# Design review: an antibody Fv against a bacterial PIN domain

A loop proline, flanked by a tyrosine and an isoleucine, marks the site on this bacterial PIN domain-containing protein. Both chains of the starting antibody Fv rest against its ring. Every structure and binding outcome described here is computed, and none is measured.

Target sequence: MNILLDTHVFIWSTGNPQRLSQKVTDLLTDTSNTWMLSIASVWEMQIKLQLGKLNLNSKLPDLIENQQRVNNLQILPVELTHIYALNNLPSHHKDPFDRLLIVQAIVEQIQLASIDEIFDNYPIQRLW

Starting Fv: VH: EVQLVQSGAEVKKPGSSVKVSCKASGGSFSDSIYSWVRQAPGQGLEWMGGIYLAFGKINYAQKFQGRVTITADESTSTAYMELSSLRSEDTAVYYCARLAVSEDGKVSISWGQGTLVTVSS VL: NFMLTQPHSVSESPGKTVTISCTRSSGNILGLEIYWYQQRPGSAPTTVIYRDDKRPSGVPDRFSGSIDSSSNSASLTISGLKTEDEADYYCQSQVTNLIDSVFGGGTKLTVL

Folding the sequences together gives this model.
């Protein structure tokens, strides 16, 4: 199955896997599953790094390239269909990165791995 | 509380088509998932397909691919399922079901009363 | 691509506990959200468990759902059985963000 990682799950899977739930750990270690990360989440990490609100053990490009090599990480692009689908999304969230992640999960029909229970307020499948 | 009212029972000949309606009242029509589920006499529940109206996403069970068409009319708050090339084994009660997620994360599932479709010569 | 297998029937005495299993044939149960429905003869189904282990309003707390990854299965557990619990029970998986669905074959619960 394809698993869309939120920013926290991606960061923890690369450096602090003990912070993942047992369910997410089991799914991510199953080599039949594909790790997906939204390009919007990469953009979010870039912003947080520049603001000093995120510390990584390596440079962001090196981290991404390594995960593409080691875990076959697939980057999910943002399409116009994702942007326009935001009009159909109820206004439970205010975070634009979370809202985009939700519409990508719906439009692309993929499951989202996240600790954040606010994603349960939408008709999407949250893995945790 | 959302209520789902389905069209009445139908008797059909083999080779014909049937279109069952499901009218929703008491909630937002477009932000819900509508599923069609059938139950042959003495048998279990069988998912046929579903539609997520707000996003225009439609999926069909592989068994029914090519014979089932699911549509909706937002102006009348009505979902439709059409099954073509009917056979005697399509004799069943056909249910619509509505799944909605509220702002507090609770899932509500409403079921229509069912529509008996009898296929006989 | 996969099936959900339930026992054909189970029975137990009033006041006792019964567990109904729902086993995924291929792939990992952890990739699914499991729903449980109760259906009495001549009636539409009603939901007793949603999203693996949550109860809708009005469903007694003696109904519980669980997932066991080691057996690749979900379970519906009914404690303090009452004669009114006699019904057919279906597990269902939501796949692909609640649009795709697969039903188990159903389990007839008899309360003796």
């Amino acid at each position: 199955m394809n698993i869309l990682l939120d920013t926290h799950v991606f960061i923890w899977s690369t450096g602090n896997p003990q912070r993942l739930s047992q369910k997410v750990t089991d799914l991510l270690t199953d080599t039949s599953n594909t790790w997906m990360l939204s390009i919007a989440s990469v953009w979010e990490m870039q912003i947080k790094l520049q603001l000093g609100k995120l510390n990584l053990n390596s440079k962001l490009p090196d981290l991404i390239e390594n995960q593409q090599r080691v875990n076959n990480l697939q980057i999910l692009p943002v399409e116009l269909t994702h942007i326009y689908a935001l009009n159909n999304l109820p206004s439970h969230h205010k975070d634009p990165f979370d809202r985009l992640l939700i519409v990508q999960a719906i439009v692309e029909q993929i499951q989202l791995a996240s600790i954040d229970e606010i994603f349960d307020n939408y008709p999407i499948q949250r893995l945790w | 509380e959302v209520q789902l009212v389905q069209s009445g029972a139908e008797v059909k000949k083999p080779g014909s088509s049937v279109k069952v309606s499901c009218k929703a009242s008491g909630g937002s029509f477009s932000d819900s998932i509508y599923s069609w589920v059938r139950q042959a006499p003495g048998q279990g529940l069988e998912w046929m397909g579903g539609i997520y109206l707000a996003f225009g996403k439609i999926n069909y069970a592989q068994k029914f691919q090519g014979r089932v068409t699911i549509t909706a009319d937002e102006s009348t708050s009505t979902a439709y399922m059409e099954l073509s090339s009917l056979r005697s084994e399509d004799t069943a009660v056909y249910y619509c079901a509505r799944l909605a997620v509220s702002e507090d994360g609770k899932v509500s599932i409403s079921w229509g009363q069912g529509t008996l479709v009898t296929v006989s010569s | 691509n996969f099936m959900l297998t339930q026992p054909h029937s189970v029975s137990e005495s009033p006041g006792k506990t019964v567990t109904i299993s729902c086993t995924r044939s291929s792939g990992n149960i952890l990739g699914l959200e499991i729903y449980w429905y109760q259906q009495r003869p001549g009636s539409a189904p009603t939901t007793v468990i949603y999203r693996d282990d949550k109860r809708p309003s009005g469903v007694p707390d003696r109904f519980s759902g669980s997932i066991d990854s080691s057996s690749n299965s979900a379970s519906l557990t009914i404690s303090g059985l009452k004669t009114e619990d006699e019904a057919d029970y279906y597990c269902q998986s939501q796949v692909t963000n609640l649009i795709d669905s697969v039903f188990g074959g159903g389990t007839k619960l008899t309360v003796l």

Numbering is sequential along each chain and follows no antibody scheme. Each trial modifies the reference, meaning the best design so far, and is judged against it.

## 1. Light-chain positions 30 and 32

Light-chain p.Leu30Ala and p.Leu32Ile are together predicted to be harmless but bring no gain, so the starting design remains the reference. Leu30 lies against target Lys23, Asp26 and Leu27; alanine gives up Asp26 but hydrogen-bonds to Lys23 through its backbone. Position 32 stays peripheral. Target Gln109 trades a hydrogen bond with heavy-chain Asn59 for one with light-chain Leu98, so gains and losses may cancel.

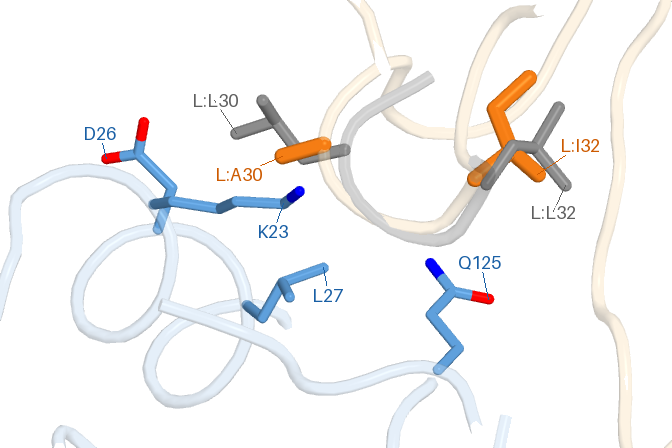
Light-chain p.Leu30Ala and p.Leu32Ile, old side chains gray and new ones orange, with target Lys23, Asp26, Leu27 and Gln125 in blue. Throughout, dashed lines are the polar contacts of just the one model drawn; the text counts only contacts that most of the models share.

## 2. Heavy-chain positions 54 and 103

With heavy-chain p.Ala54Ser and p.Glu103Ser, predicted affinity is essentially unchanged, and neither is kept. Position 54 still hydrogen-bonds to target Asn88, while position 103 still meets target His92 and bonds to Asn121. Both bonds use the antibody backbone, which probably explains the tolerance.

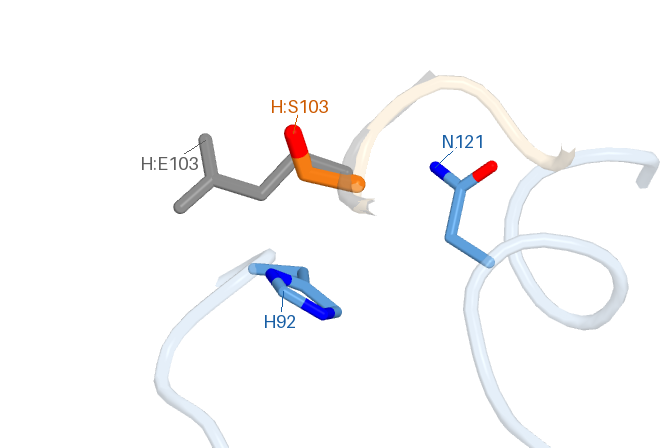
Heavy-chain p.Glu103Ser beside target His92 and Asn121.

## 3. Heavy-chain positions 33, 52 and 105

Heavy-chain p.Ile33Leu, p.Tyr52Arg and p.Gly105Ser are predicted to destabilize the complex greatly and are dropped. In the reference, Tyr52 covers target Ile106 and Pro123, the Gly105 backbone bonds to target Asn121, and Ile33 grazes Pro123. The variant cannot be placed reliably. A charge on that nonpolar patch is a plausible cause, though no mutation is tested alone.

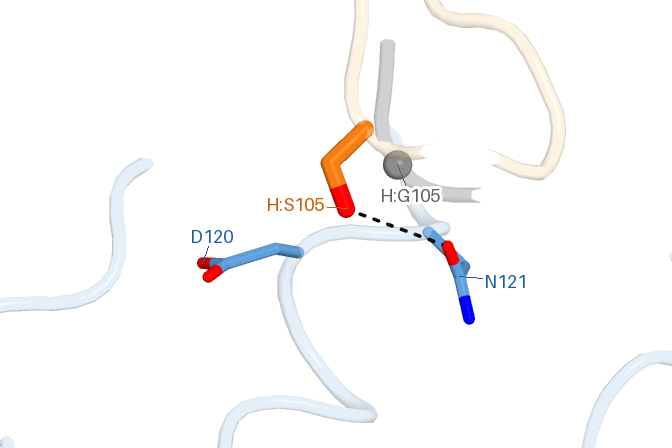
Heavy-chain p.Gly105Ser near target Asp120 and Asn121.

## 4. Heavy-chain position 55, light-chain 30 and 97

Combining heavy-chain p.Phe55Trp with light-chain p.Leu30Gln and p.Asn97Met is predicted to diminish binding sharply, so the reference stands. Phe55 fits against target Ala85, Asn88 and Ile106, and Asn97 bonds to the target backbone at Ala105, Ile110 and Gln125. Larger side chains may crowd these spots, but the new arrangement is too uncertain to tell.

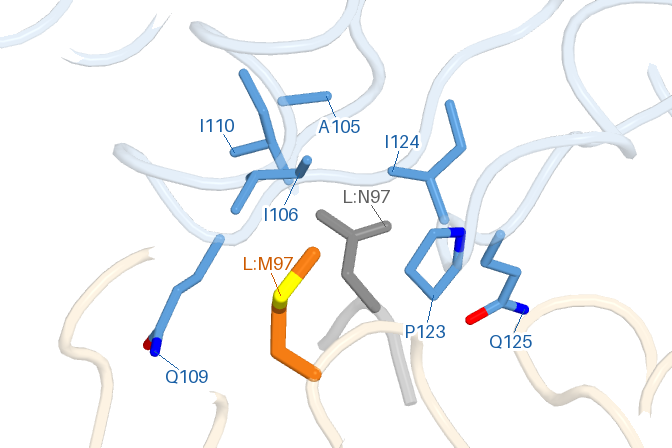
Light-chain p.Asn97Met, overlaid on the reference pose, with target Ala105, Ile110, Ile124 and Gln125.

## 5. Heavy-chain positions 52, 55, 101 and 105

After heavy-chain p.Tyr52Leu, p.Phe55Asp, p.Val101Pro and p.Gly105Asn, predicted affinity is far lower, and the set is discarded. No dependable pose emerges. Two aromatic rings around target Ile106 disappear, one for a carboxylate, which likely costs hydrophobic packing. Proline could also distort CDR-H3 where Val101 meets target Asn121, Tyr122 and Pro123.

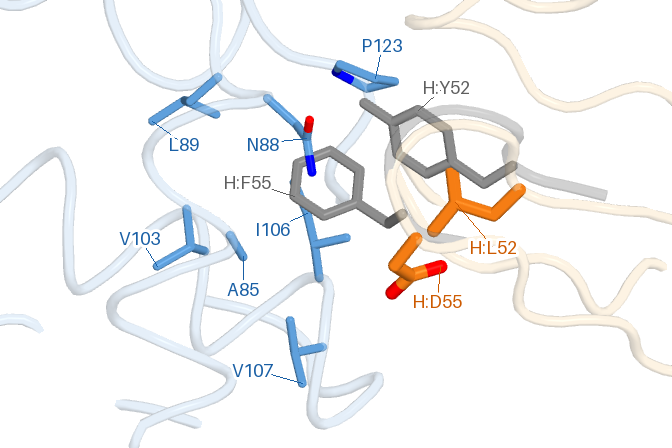
Heavy-chain p.Phe55Asp and p.Tyr52Leu, overlaid on the reference pose, with target Ala85, Asn88, Ile106 and Pro123.

## 6. Light-chain positions 51 and 94

Light-chain p.Arg51Ser with p.Gln94Tyr is predicted to be very harmful and is not retained. Arg51 hydrogen-bonds to the backbone of target Asp120, Tyr122 and Ile124, whereas Gln94 only brushes target Gln125. Serine seems too short to reach those carbonyls, although without a trustworthy pose the bulky tyrosine is also suspect.

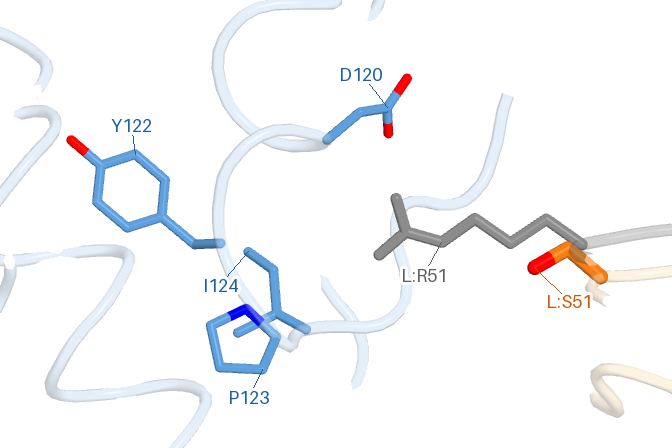
Light-chain p.Arg51Ser facing target Asp120, Tyr122, Pro123 and Ile124.

## 7. Heavy-chain positions 52 and 105, light-chain 30

With heavy-chain p.Tyr52Met and p.Gly105Tyr plus light-chain p.Leu30Thr, predicted affinity decreases steeply, leaving the reference unchanged. The new contacts are unresolved. Methionine may cover target Ile106 and Pro123 less well than a flat ring, and replacing glycine may disturb the backbone bond to target Asn121. Position 30 tolerates alanine in trial 1, but branched threonine could behave differently.

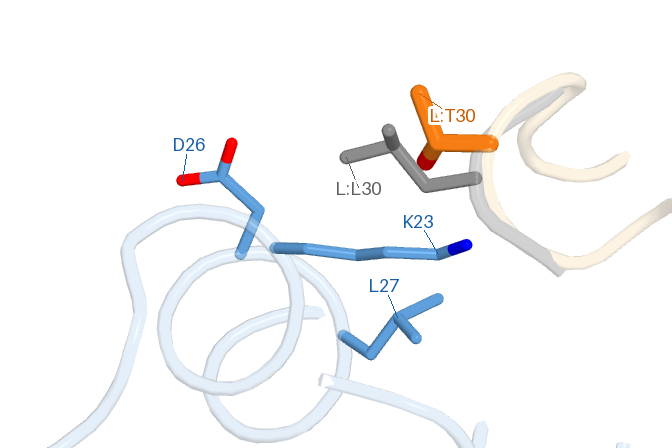
Light-chain p.Leu30Thr beside target Lys23, Asp26 and Leu27.

## 8. Heavy-chain positions 55 and 101, light-chain 31

Heavy-chain p.Phe55Met and p.Val101Thr, joined by light-chain p.Gly31Ala, are predicted to destabilize the complex severely and are set aside. The first two remove a ring and add a hydroxyl at packing positions. Gly31 bonds through its backbone to target Gln111 and Gln125, where even a methyl might intrude. With no reliable pose, these remain inferences.

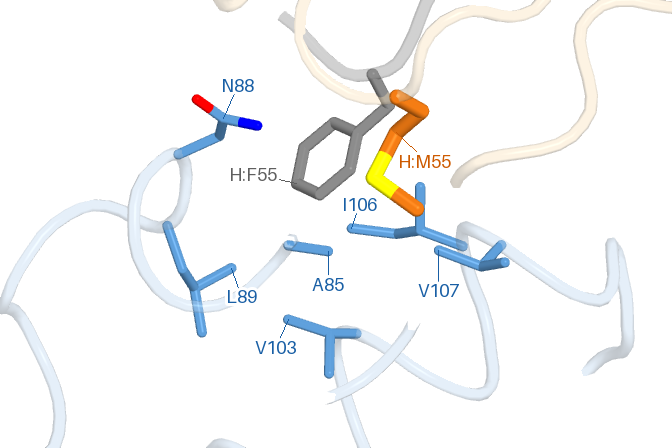
Heavy-chain p.Phe55Met, overlaid on the reference pose, with target Ala85, Asn88, Leu89 and Ile106.

## 9. Light-chain positions 51, 95 and 98

For light-chain p.Arg51Ser, p.Val95Ala and p.Leu98Val, predicted affinity is much lower, and none carries forward. Val95 only skims target Gln125 and Leu98 rests on target Pro123; their replacements cannot be located with confidence. Arginine loss is shared with trial 6, which suggests, without proving, that its hydrogen bonds matter.

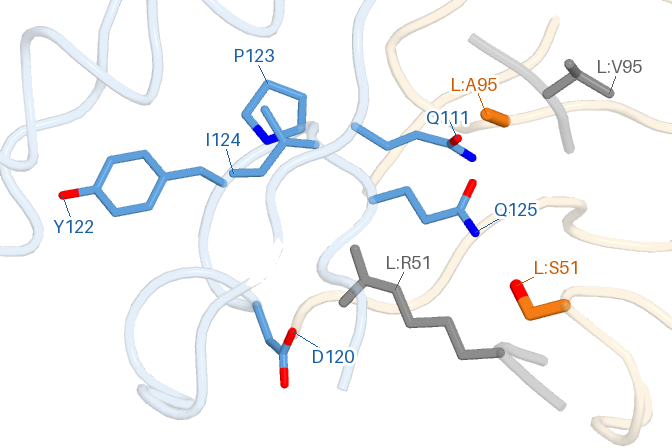
Light-chain p.Arg51Ser and p.Val95Ala with target Gln111, Asp120, Tyr122, Ile124 and Gln125.

## 10. Heavy-chain position 55, light-chain 31 and 51

Heavy-chain p.Phe55Tyr with light-chain p.Gly31Asp and p.Arg51Lys is predicted to diminish binding greatly, so the reference holds. The bound geometry is uncertain. Aspartate may not fit where Gly31 approaches target Gln111 and Gln125, and lysine keeps arginine's charge but lacks its broad array of hydrogen-bond donors.

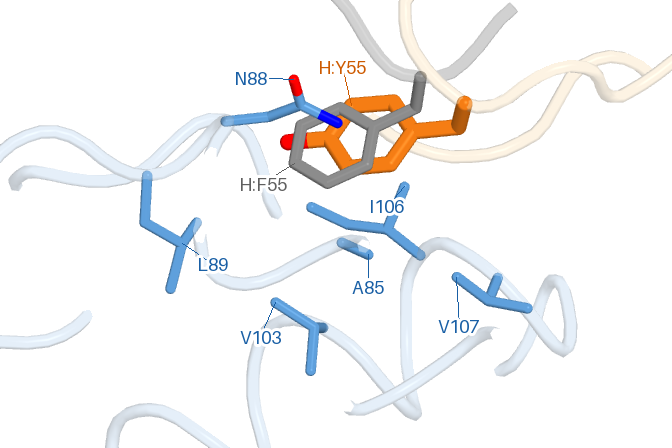
Heavy-chain p.Phe55Tyr among target Ala85, Asn88, Leu89 and Ile106.

## 11. Heavy-chain position 55, light-chain 97

Heavy-chain p.Phe55Tyr and light-chain p.Asn97Gly are predicted to stabilize the complex, and this variant becomes the reference. Tyrosine keeps phenylalanine's contacts with target Ala85, Asn88 and Ile106, which points to the light-chain mutations as the problem in trial 10.

Gly97 exchanges asparagine's hydrogen bonds for one from its backbone to target Gln109. The backbones of light-chain Thr96 and Ile99 gain bonds to target Gln125 and Gln109, respectively. Glycine plausibly lets CDR-L3 settle differently, outweighing lost heavy-chain contacts such as Tyr52 with target Pro123, but neither mutation is isolated.

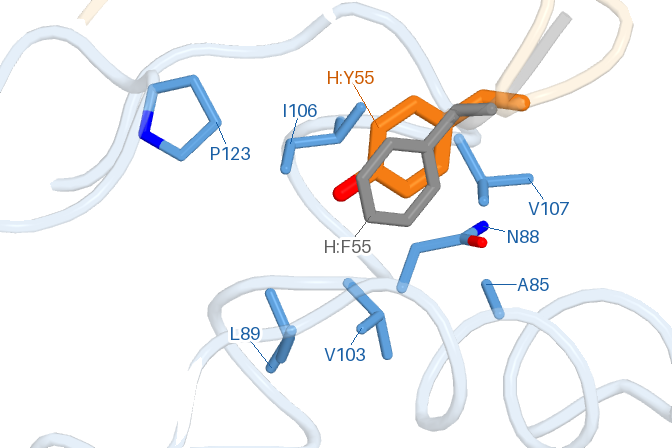
Heavy-chain p.Phe55Tyr with target Ala85, Asn88, Ile106 and Pro123.

## 12. Heavy-chain positions 57 and 104, light-chain 28 and 51

Heavy-chain p.Lys57Arg and p.Asp104Thr with light-chain p.Asn28Trp and p.Arg51Phe are predicted to be strongly harmful and are dropped. In the reference, Lys57 bonds to the backbone of target Val107, Asn28 meets target Leu27, and Asp104 has no lasting contact. The variant has no credible placement. Arg51 is replaced again, but here it only grazes target Ile124, so its contacts do not explain the loss.

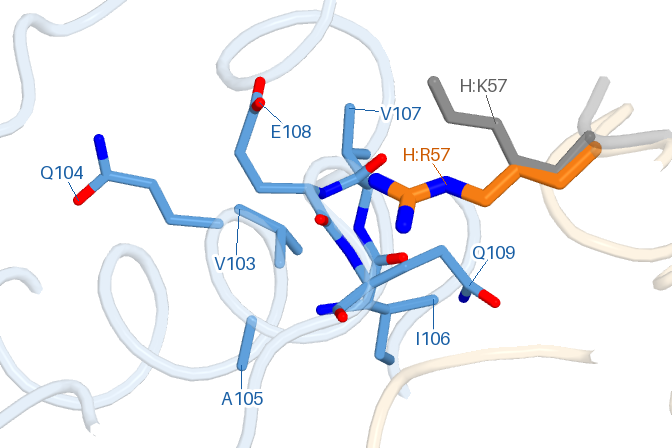
Heavy-chain p.Lys57Arg, overlaid on the reference pose, with target Ile106, Val107, Glu108 and Gln109.

## 13. Heavy-chain positions 34, 57 and 103

With heavy-chain p.Tyr34Ile, p.Lys57Leu and p.Glu103Ser, predicted affinity increases, and all three enter the reference. Leu57 trades lysine's bond to target Val107 for packing against Gln109, a contact that light-chain Ile99 loses. Position 34 stays off the interface, and position 103 remains marginal near target His92 and Asn121. Leucine may be cheaper to bury than a charge, though the contacts give no clear explanation.

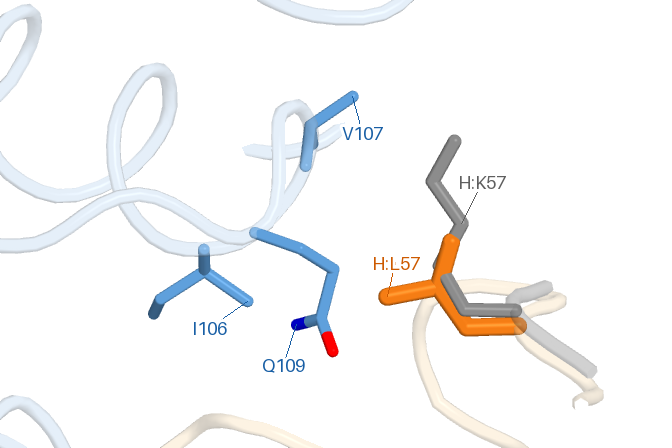
Heavy-chain p.Lys57Leu beside target Ile106, Val107 and Gln109.

## 14. Light-chain positions 94, 96, 100 and 101

Light-chain p.Gln94Thr, p.Thr96Gly, p.Asp100Ser and p.Ser101Leu are predicted to boost binding, and all are adopted. Thr94 gains a hydrogen bond to target Gln125. Gly96 gives up threonine's packing along target Pro123 to Gln125 and shifts its backbone pairing from Gln125 to Gln111. Ser100 scarcely reaches target Gln109, and Leu101 makes no persistent contact.

Heavy-chain Tyr52 and Val101 regain target Pro123 and Asn121, respectively, while heavy-chain Leu57 moves from target Gln109 to Ile106. A more pliable CDR-L3 may let both chains seat better, but the credit belongs to the set.

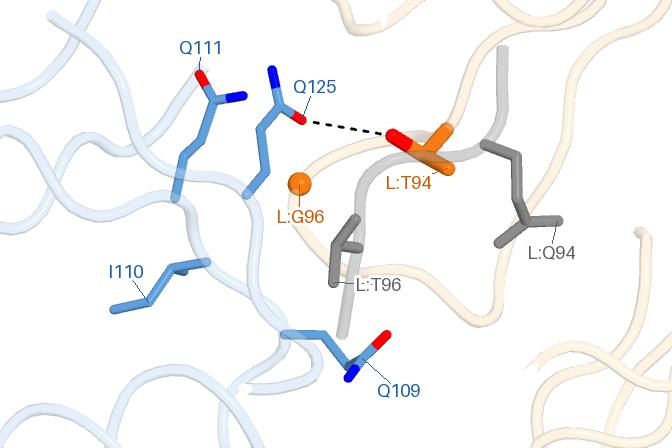
Light-chain p.Thr96Gly and p.Gln94Thr, the old binder overlaid on the new pose, with target Gln109, Ile110, Gln111 and Gln125.

## What the target wants

The best design is that of trial 14, which also carries the mutations of trials 11 and 13. Its predicted affinity is far higher than the starting design's, and its interface is modelled with confidence.

Final Fv: VH: EVQLVQSGAEVKKPGSSVKVSCKASGGSFSDSIISWVRQAPGQGLEWMGGIYLAYGLINYAQKFQGRVTITADESTSTAYMELSSLRSEDTAVYYCARLAVSSDGKVSISWGQGTLVTVSS VL: NFMLTQPHSVSESPGKTVTISCTRSSGNILGLEIYWYQQRPGSAPTTVIYRDDKRPSGVPDRFSGSIDSSSNSASLTISGLKTEDEADYYCQSTVGGLISLVFGGGTKLTVL

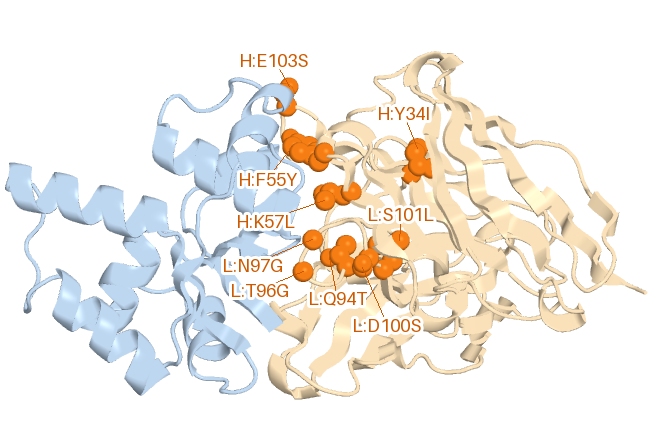
The final complex, with the target pale blue, the binder pale orange and side chains that differ from the start as orange spheres.

The predictions favor aromatic rings at heavy-chain 52 and 55 and aliphatic side chains at heavy-chain 57 and 101, covering the surface around target Ile106 and Pro123. Heavy-chain Ala54, Ser103 and Gly105 add backbone bonds to target Asn88 and Asn121.

They also favor close backbone contact from the light chain: glycines at 31, 96 and 97 bond to target Gln125, Gln111 and Gln109, respectively. Light-chain Thr94 offers a short polar side chain to target Gln125, and light-chain Arg51 reaches the target backbone at Asp120 and Ile124.

Light-chain 30 and heavy-chain 54 and 103 appear to tolerate the alanine or serine tried there. Avoid replacing heavy-chain Tyr52, Val101 or Gly105, or light-chain Gly31 or Arg51, and keep heavy-chain 55 as phenylalanine or tyrosine. Every departure from these comes with much lower predicted affinity, although always alongside other mutations.